Side-chain changes in a minibinder against a MerR-family regulator

The target is a MerR-family transcriptional regulator protein from Gammaproteobacteria.

Target sequence: MTYSIGQLANAADTRVETIRYYERRGLMPEPPRANSGYRRYPRDAEQRLRFIRRAKRLGFTLKEIMALLRLQAGGERADIKAIAEDKLDEIETRLADLERMRVTLHDVNRRCSGRGPVTGCPIIETLNHEPKQHTQRDTDVCRDGNGL

Starting binder sequence: DERLAWYRRVKAKFRELVRRGASNEEIDNLLREVLREAEAFGDDDEIYDLAFDIFVEIDDYLN

Structure prediction before any mutation:
């Protein structure tokens, strides 16, 4: 059984324009045409669309997904694992950055009264200056000259 | 830069369509516009990655 492009879009919970974009970028092979001249997608096309969507949700780029699809067709597990490990390292770095941002913003937000003019607002002052990474609670660190 | 400015404009158009309750046809028109505009940058991998992100975001919204 084969799909029209509209049937495939519905089956894979995606839009026709998305399928056409994937074809233009090489994520989807151009399907054979029926005698009518319309594209006819094989059943595994749905599976491929779902794979692409899942990989994008995990943060893989278009180039990385193309590499994964190529390796799936005839590569080695080690090469696939290397792509996944690089992505994991990126994710872990972003998690650490977000955690630092959360801690910083939570702290300055707690210290802002939410009243009065913006002059001296700790939220604005933190955004105007690059934060310094101090472990001051863990050591006796000389206070920087920020406004002394 | 020029690529991020384009990306932000497309995202703003999409958010406005969502706010107005735009039809599927209007959203499909945006997707066609995005494809055409991405092609205008030439064979630019960064633009195509940004377009890919937009298409996935729209699919997530609709499904």
């Amino acid at each position: 059984m084969t799909y029209s492009i509209g049937q495939l879009a519905n089956a894979a919970d995606t839009r026709v324009e998305t399928i056409r974009y994937y074809e233009r970028r090489g994520l989807m092979p151009e399907p054979p045409r029926a005698n009518s001249g319309y594209r006819r997608y094989p059943r595994d096309a749905e599976q491929r669309l779902r794979f692409i969507r899942r990989a994008k949700r995990l943060g893989f780029t278009l180039k990385e997904i193309m590499a994964l699809l190529r390796l799936q067709a005839g590569g080695e597990r080690a090469d696939i694992k290397a792509i996944a490990e690089d992505k994991l390292d990126e994710i872990e770095t972003r998690l650490a950055d977000l955690e630092r941002m959360r801690v910083t913003l939570h702290d300055v937000n707690r210290r802002c009264s939410g009243r009065g003019p913006v002059t001296g607002c700790p939220i604005i002052e933190t955004l105007n200056h690059e934060p310094k990474q101090h472990t001051q609670r863990d050591t006796d660190v000389c206070r920087d000259g920020n406004g002394l | 830069d020029e690529r991020l400015a384009w990306y932000r404009r497309v995202k703003a158009k999409f958010r406005e369509l969502v706010r107005r309750g735009a039809s599927n046809e209007e959203i499909d028109n945006l997707l066609r516009e995005v494809l055409r505009e991405a092609e205008a940058f030439g064979d630019d991998d960064e633009i195509y990655d940004l377009a890919f992100d937009i298409f996935v975001e729209i699919d997530d919204y609709l499904n």

All structures and effects on binding described here come from computation, and none has been measured.

The first mutant carries E39R. In the starting design, the first parent, E39 on helix 2 lies against target R24 and forms a salt bridge with it. If only changes that improve binding are worth keeping, does E39R qualify? It doesn't; predicted binding goes down. The mutant cannot be placed reliably on the target, but the likely trouble is that a charge attraction becomes repulsion between arginines.

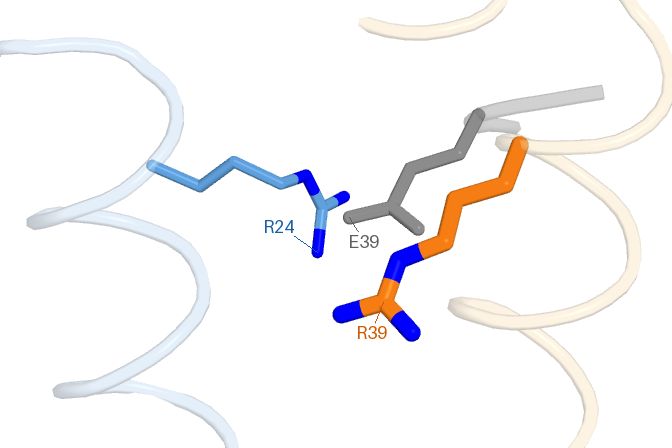
E39R beside target R24, with the old side chain gray, the new one orange and the target's residues blue, as in all close-ups. In every panel, a dashed line is a polar contact in that particular model; the text follows the consensus of the predictions, so the two can differ.

On binder helix 3, V56 touches target K56, while D59 contacts and hydrogen-bonds to target T14 and T18 and also bonds to the backbone of R15. Briefly, what do V56I and D59E together do to binding? They are predicted to improve it, and this mutant becomes the parent. I56 reaches target R53 as well as K56. E59 keeps the threonine contacts and, in this model, trades the backbone bond for a salt bridge with R53. The longer side chains probably suit the distance to R53, though neither change can be credited alone.

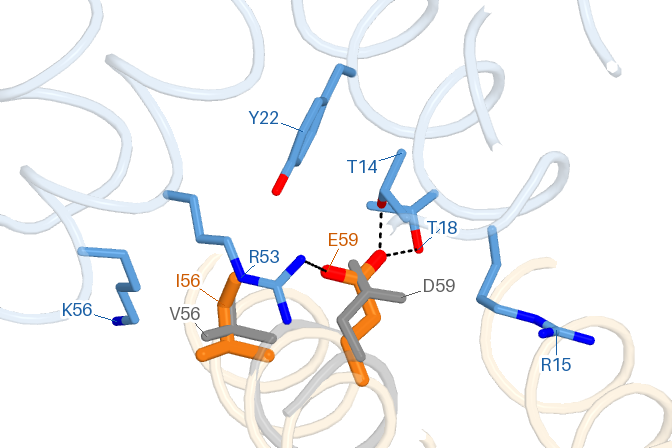
V56I and D59E with target T14, R15, T18, Y22, R53 and K56.

Binder L62, at the end of helix 3, rests against target R15. What would you expect L62M to do to binding strength, if anything? Probably nothing: the prediction is about the same, and the parent keeps leucine. Methionine makes the same contact, suggesting that either nonpolar side chain serves.

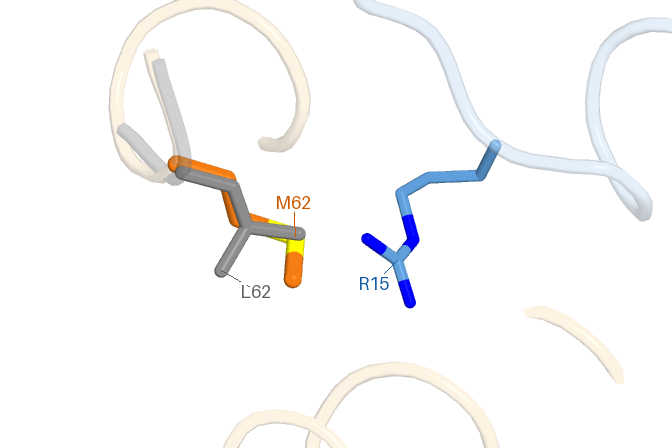
L62M next to target R15.

The next mutant pairs Y48I with E59Y, both on helix 3. Binder Y48 lies against target Y21 and R25, with a backbone hydrogen bond to Y21, and E59 engages target T14, T18 and R53. Does the pair leave binding unchanged? No, predicted binding falls sharply, and no trustworthy complex emerges. A bulky, neutral tyrosine may be a poor substitute for glutamate beside R53, but this mutant alone cannot separate the two changes.

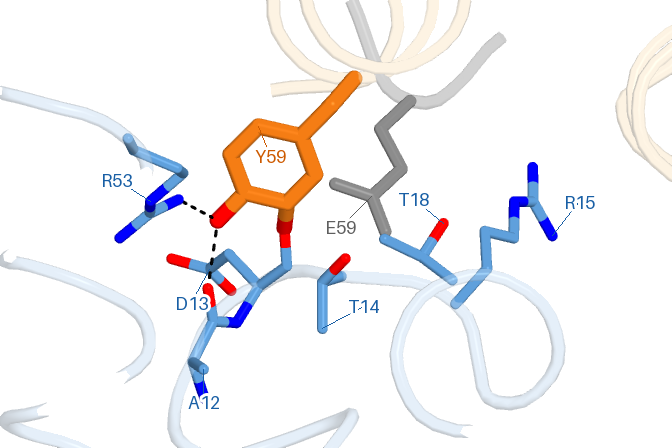
E59Y among target A12, D13, T14, R15, T18 and R53.

Y48D puts a short acid in place of the binder tyrosine that contacts target Y21 and R25. Is it harmful or helpful to the complex? Neither; it is roughly neutral in the prediction and is not kept. D48 hydrogen-bonds to Y21 and forms a salt bridge while touching R25, but binder D45 loses its own bridge to that arginine. One acid may simply take over from another.

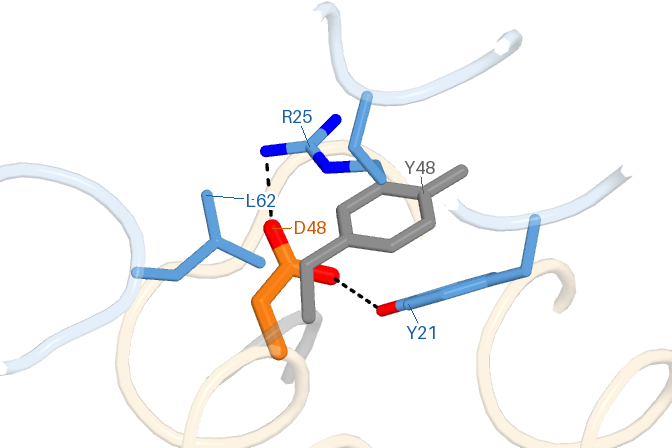
Y48D with target Y21, R25 and L62.

Binder E39 pairs with target R24, and D45, early in helix 3, forms salt bridges with target R25 and K63. Should we expect E39I with D45N to leave binding intact, or change it? The prediction is a large change for the worse, with no dependable placement of the binder. Both changes remove negative charge opposite basic residues, which is a plausible cause, though their shares are unknown.

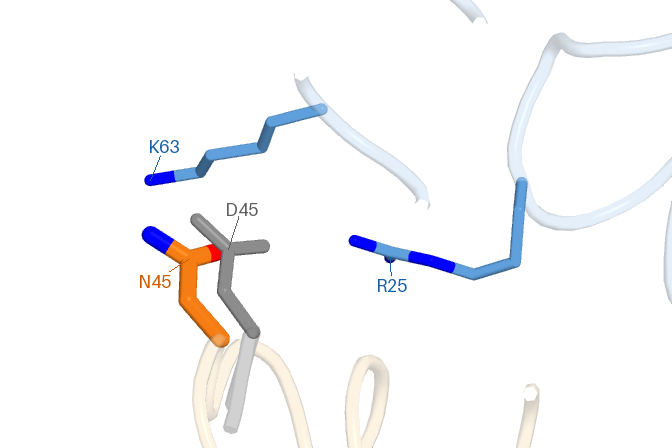
D45N near target R25 and K63, with the mutant laid onto the parent's pose.

Binder D49, on helix 3, accepts a hydrogen bond from the backbone of target L62. Does D49Y qualify as an improvement? It doesn't; computed binding drops. Where the tyrosine would sit is uncertain, but its long ring probably cannot reproduce the close approach of a short carboxylate to the target's backbone.

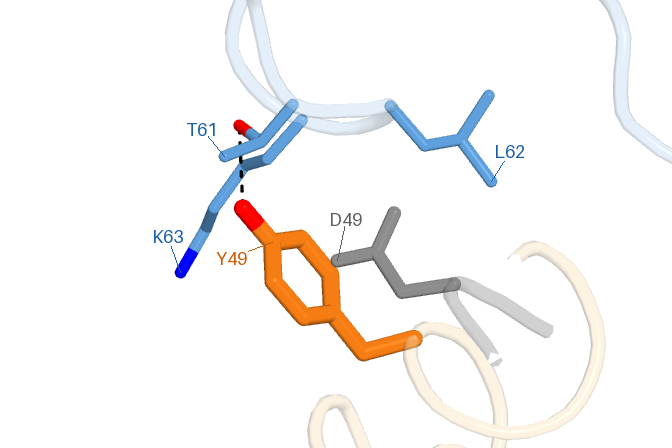
D49Y beside target T61, L62 and K63.

Y48I now comes alone, replacing the binder ring that meets target Y21 and R25. In short, what is its effect on binding? Essentially none is predicted, so the parent stays. I48 touches target R25 and L62, binder L35 gains contact with target E17, and binder D45 loses its bridge to R25. Since isoleucine is tolerated here, the earlier double mutant's large loss probably comes from E59Y or from the combination.

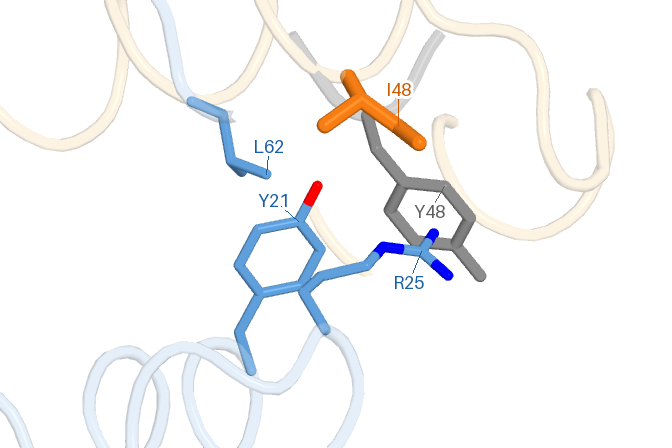
Y48I with target Y21, R25 and L62.

E39N puts a shorter, neutral amide where the binder's glutamate pairs with target R24. What is this likely to do to the strength of binding? Weaken it, according to the prediction. The modelled complex is too uncertain to show new contacts, but the result suggests that polarity alone cannot replace glutamate's charge and reach.

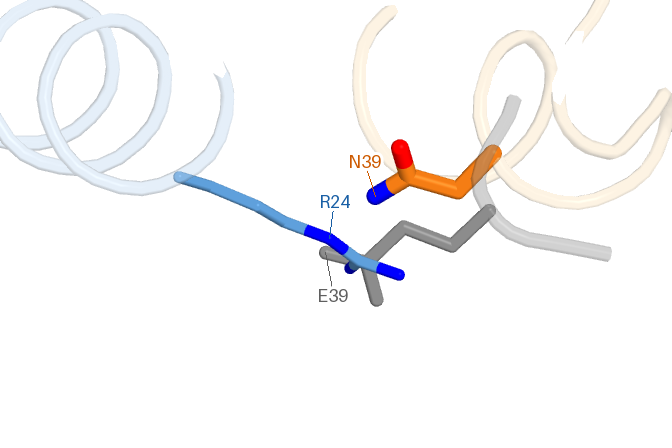
E39N beside target R24.

Binder I56 nestles against target R53 and K56. Does I56R leave binding unchanged? No, predicted binding goes down a long way, and the binder finds no convincing position. Isoleucine can lie along the hydrocarbon stems of these basic residues, whereas arginine would probably be repelled by their charged tips and may crowd them too.

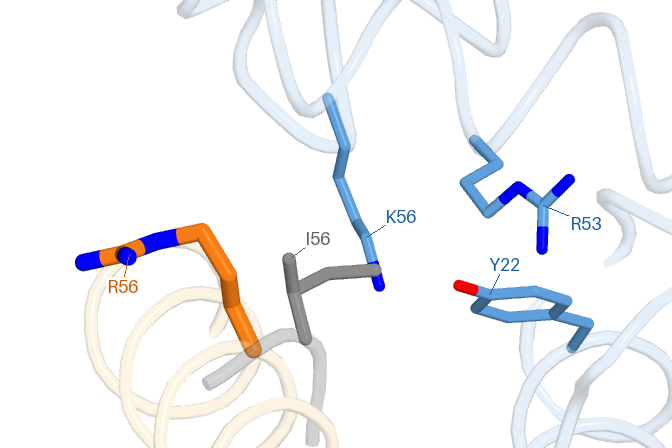
I56R with target Y22, R53 and K56.

Binder D53, midway along helix 3, makes a salt bridge with target K56. Does D53F help or harm the complex? It is predicted to harm it greatly. There is no reliable structure to inspect, but phenylalanine cannot pair with a lysine's charge, and its bulk may add to that loss.

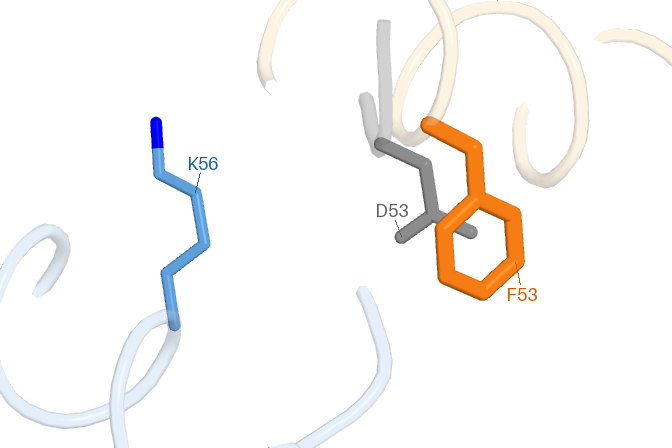
D53F next to target K56.

Binder E39 forms a salt bridge with target R24, and D43, in the loop after helix 2, does the same with target R25. Should E39I with D43L leave binding intact, or change it? Computed binding changes much for the worse, and the binder's placement is unresolved. Nonpolar side chains seem unable to stand in for the acids facing these arginines, though neither change is tested separately.

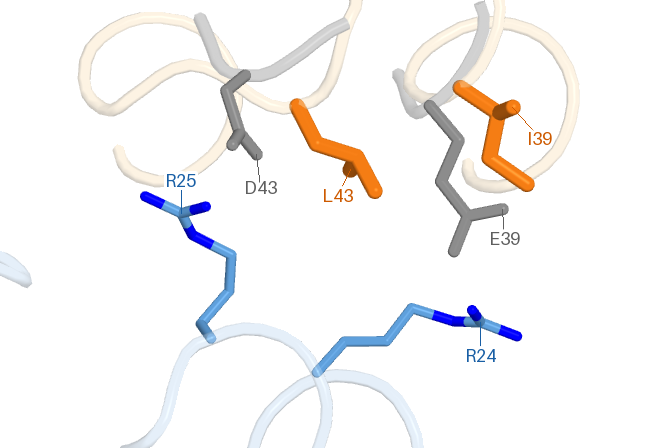
E39I and D43L near target R24 and R25, with the mutant laid onto the parent's pose.

Binder L35, on helix 2, sits against target Y21 and R24. If better binding is the requirement, does L35I qualify? It qualifies; predicted binding goes up, and this mutant becomes the parent. I35 touches Y21 but no longer R24. Binder D49 gains contact with target T61, while binder D45 loses its bridge to target R25 and binder I56 parts from target K56. Isoleucine's different branching may shift the fit, but these contacts do not clearly explain the gain.

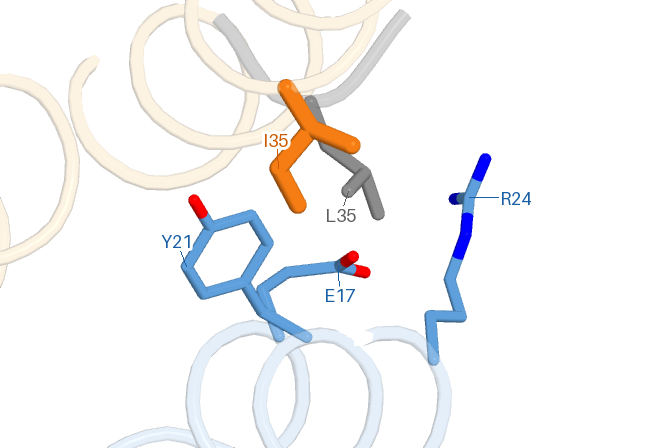
L35I with target E17, Y21 and R24.

In the new parent, E39 still forms its salt bridge with target R24. Briefly, how does E39L affect binding? It impairs it in the prediction. Leucine settles against target Y21 and R24, so a nonpolar residue can fit here, but that contact apparently does not repay the lost charge pair.

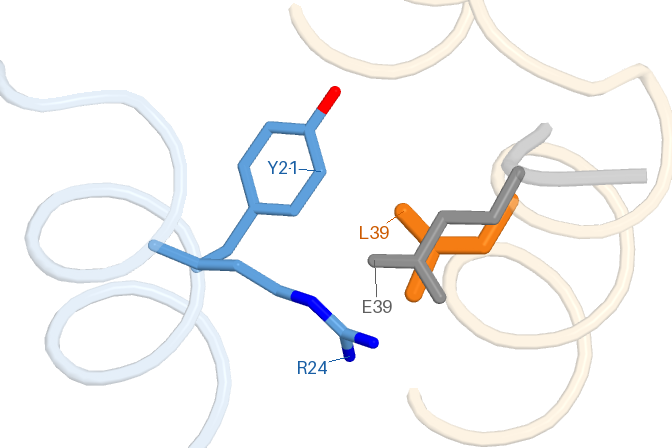
E39L beside target Y21 and R24.

Binder D28, on helix 2, is the salt-bridge partner of target R15. What would you expect D28Y to do to binding, if anything? It is predicted to weaken it severely, leaving no credible bound arrangement. The likeliest reading is that R15 needs a negative partner, which a large neutral ring cannot provide.

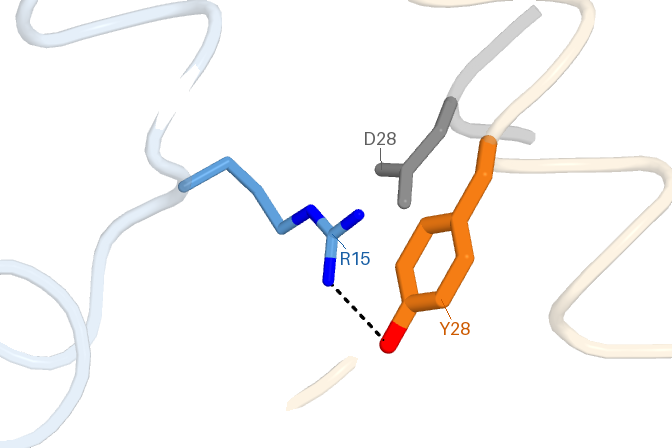
D28Y next to target R15.

Binder R32, also on helix 2, lies against target E17 in a salt bridge. Is binding unchanged by R32D? No, modelled binding goes down. The aspartate now sits close to the like charge of E17, and although binder I56 regains contact with target K56, repulsion probably outweighs that. An acid evidently has to suit its local partner, even on a largely basic surface.

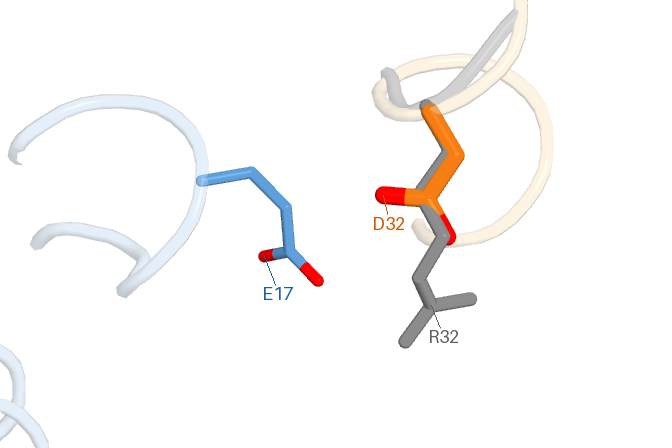
R32D beside target E17, with the parent laid onto the mutant's pose.

In the current parent, Y48 touches and hydrogen-bonds to target R25 and has a backbone hydrogen bond to target Y21. Is Y48A harmful or helpful to the complex? Very helpful, the prediction says, and this mutant becomes the parent. A48 still touches R25, and binder D45 recovers its bridge to that arginine. Binder E39 gains contact with target Y21, and binder D49 with target L62. Meanwhile binder I35 leaves Y21, and binder F52 leaves target I52 and I65. A very small side chain may let its neighbors settle better, which the larger aspartate and isoleucine perhaps cannot, although those were tried in an earlier parent.

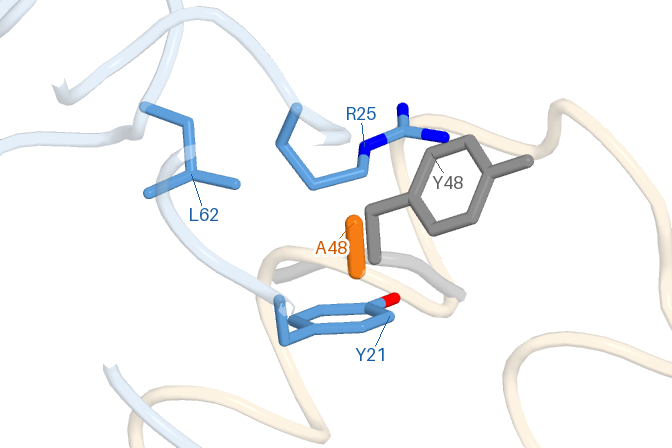
Y48A with target Y21, R25 and L62.

Binder D60, late in helix 3, forms salt bridges with target R53 and R57. Should we expect D60F to preserve binding, or change it? Change it for the worse, by the prediction. The ring only grazes R57, and binder E59 loses both its packing against target T18 and a hydrogen bond that it makes in this parent to the backbone of target R15. The change seems to surrender charge pairing for little in return.

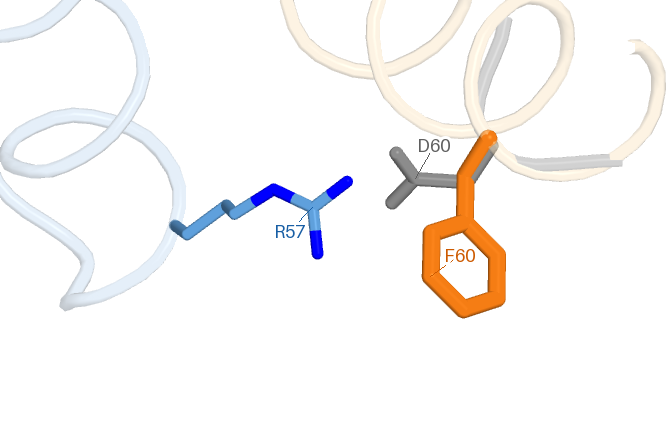
D60F near target R57, with the parent laid onto the mutant's pose.

Binder F52, in the middle of helix 3, contacts target Y21, Y22, R25, L27, K56 and L62. Does F52I make the cut as an improvement? It does; predicted binding rises, and the change is kept. The isoleucine touches just Y21, Y22 and K56. Binder I56 loses a contact with target R57, and binder E59 its hydrogen bond to target T14. A smaller nonpolar side chain may fit with less strain, but the contacts themselves do not account for the gain.

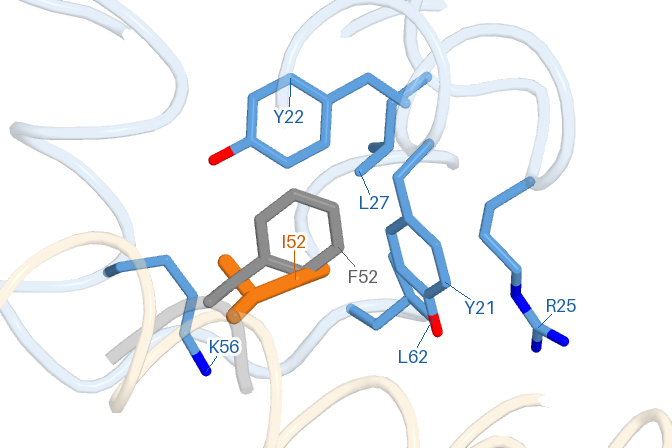
F52I among target Y21, Y22, R25, L27, K56 and L62.

The best design overall carries L35I, Y48A, F52I, V56I and D59E. It is predicted to bind far better than the starting design, and its interface is modelled with confidence.

Final binder sequence: DERLAWYRRVKAKFRELVRRGASNEEIDNLLREVIREAEAFGDDDEIADLAIDIFIEIEDYLN

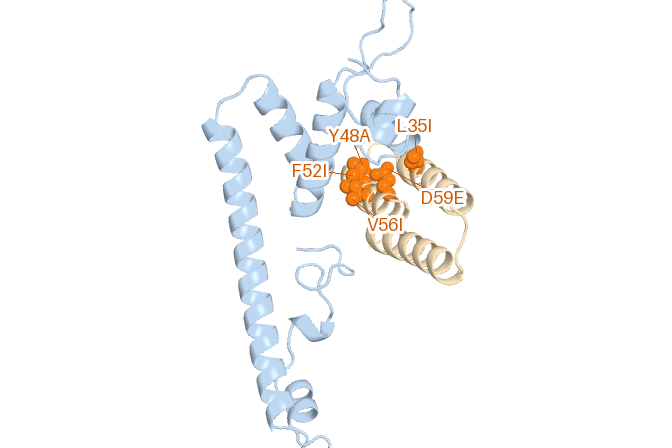
The whole final complex, with the target pale blue, the binder pale orange and the side chains that differ from the start as orange spheres.

The predictions favor a binder whose helices 2 and 3 meet this target's basic residues with well-placed acids. Binder D28 pairs with target R15, E39 with R24, D53 with K56, and D60 with R53 and R57, while binder D49 bonds to the backbone of target L62. Every single change tried at these positions lowers predicted binding. Binder D43 and D45, facing target R25, and E59, reaching target T18 and R53, also appear to need acids, though that evidence comes from double mutants. Opposite target E17, the preference is for a positive residue, binder R32.

Between these charge pairs, the predictions favor compact nonpolar side chains on the binder: isoleucine at 35, alanine at 48 against target R25, and isoleucine at 52 against target Y21 and Y22. Isoleucine also suits 56, along target R53 and K56, although its benefit is not separated from that of D59E. Binder position 62 accepts leucine or methionine. The things to avoid are placing like charges face to face, replacing paired acids with neutral or aromatic residues, and assuming that a larger side chain with more contacts must fit better.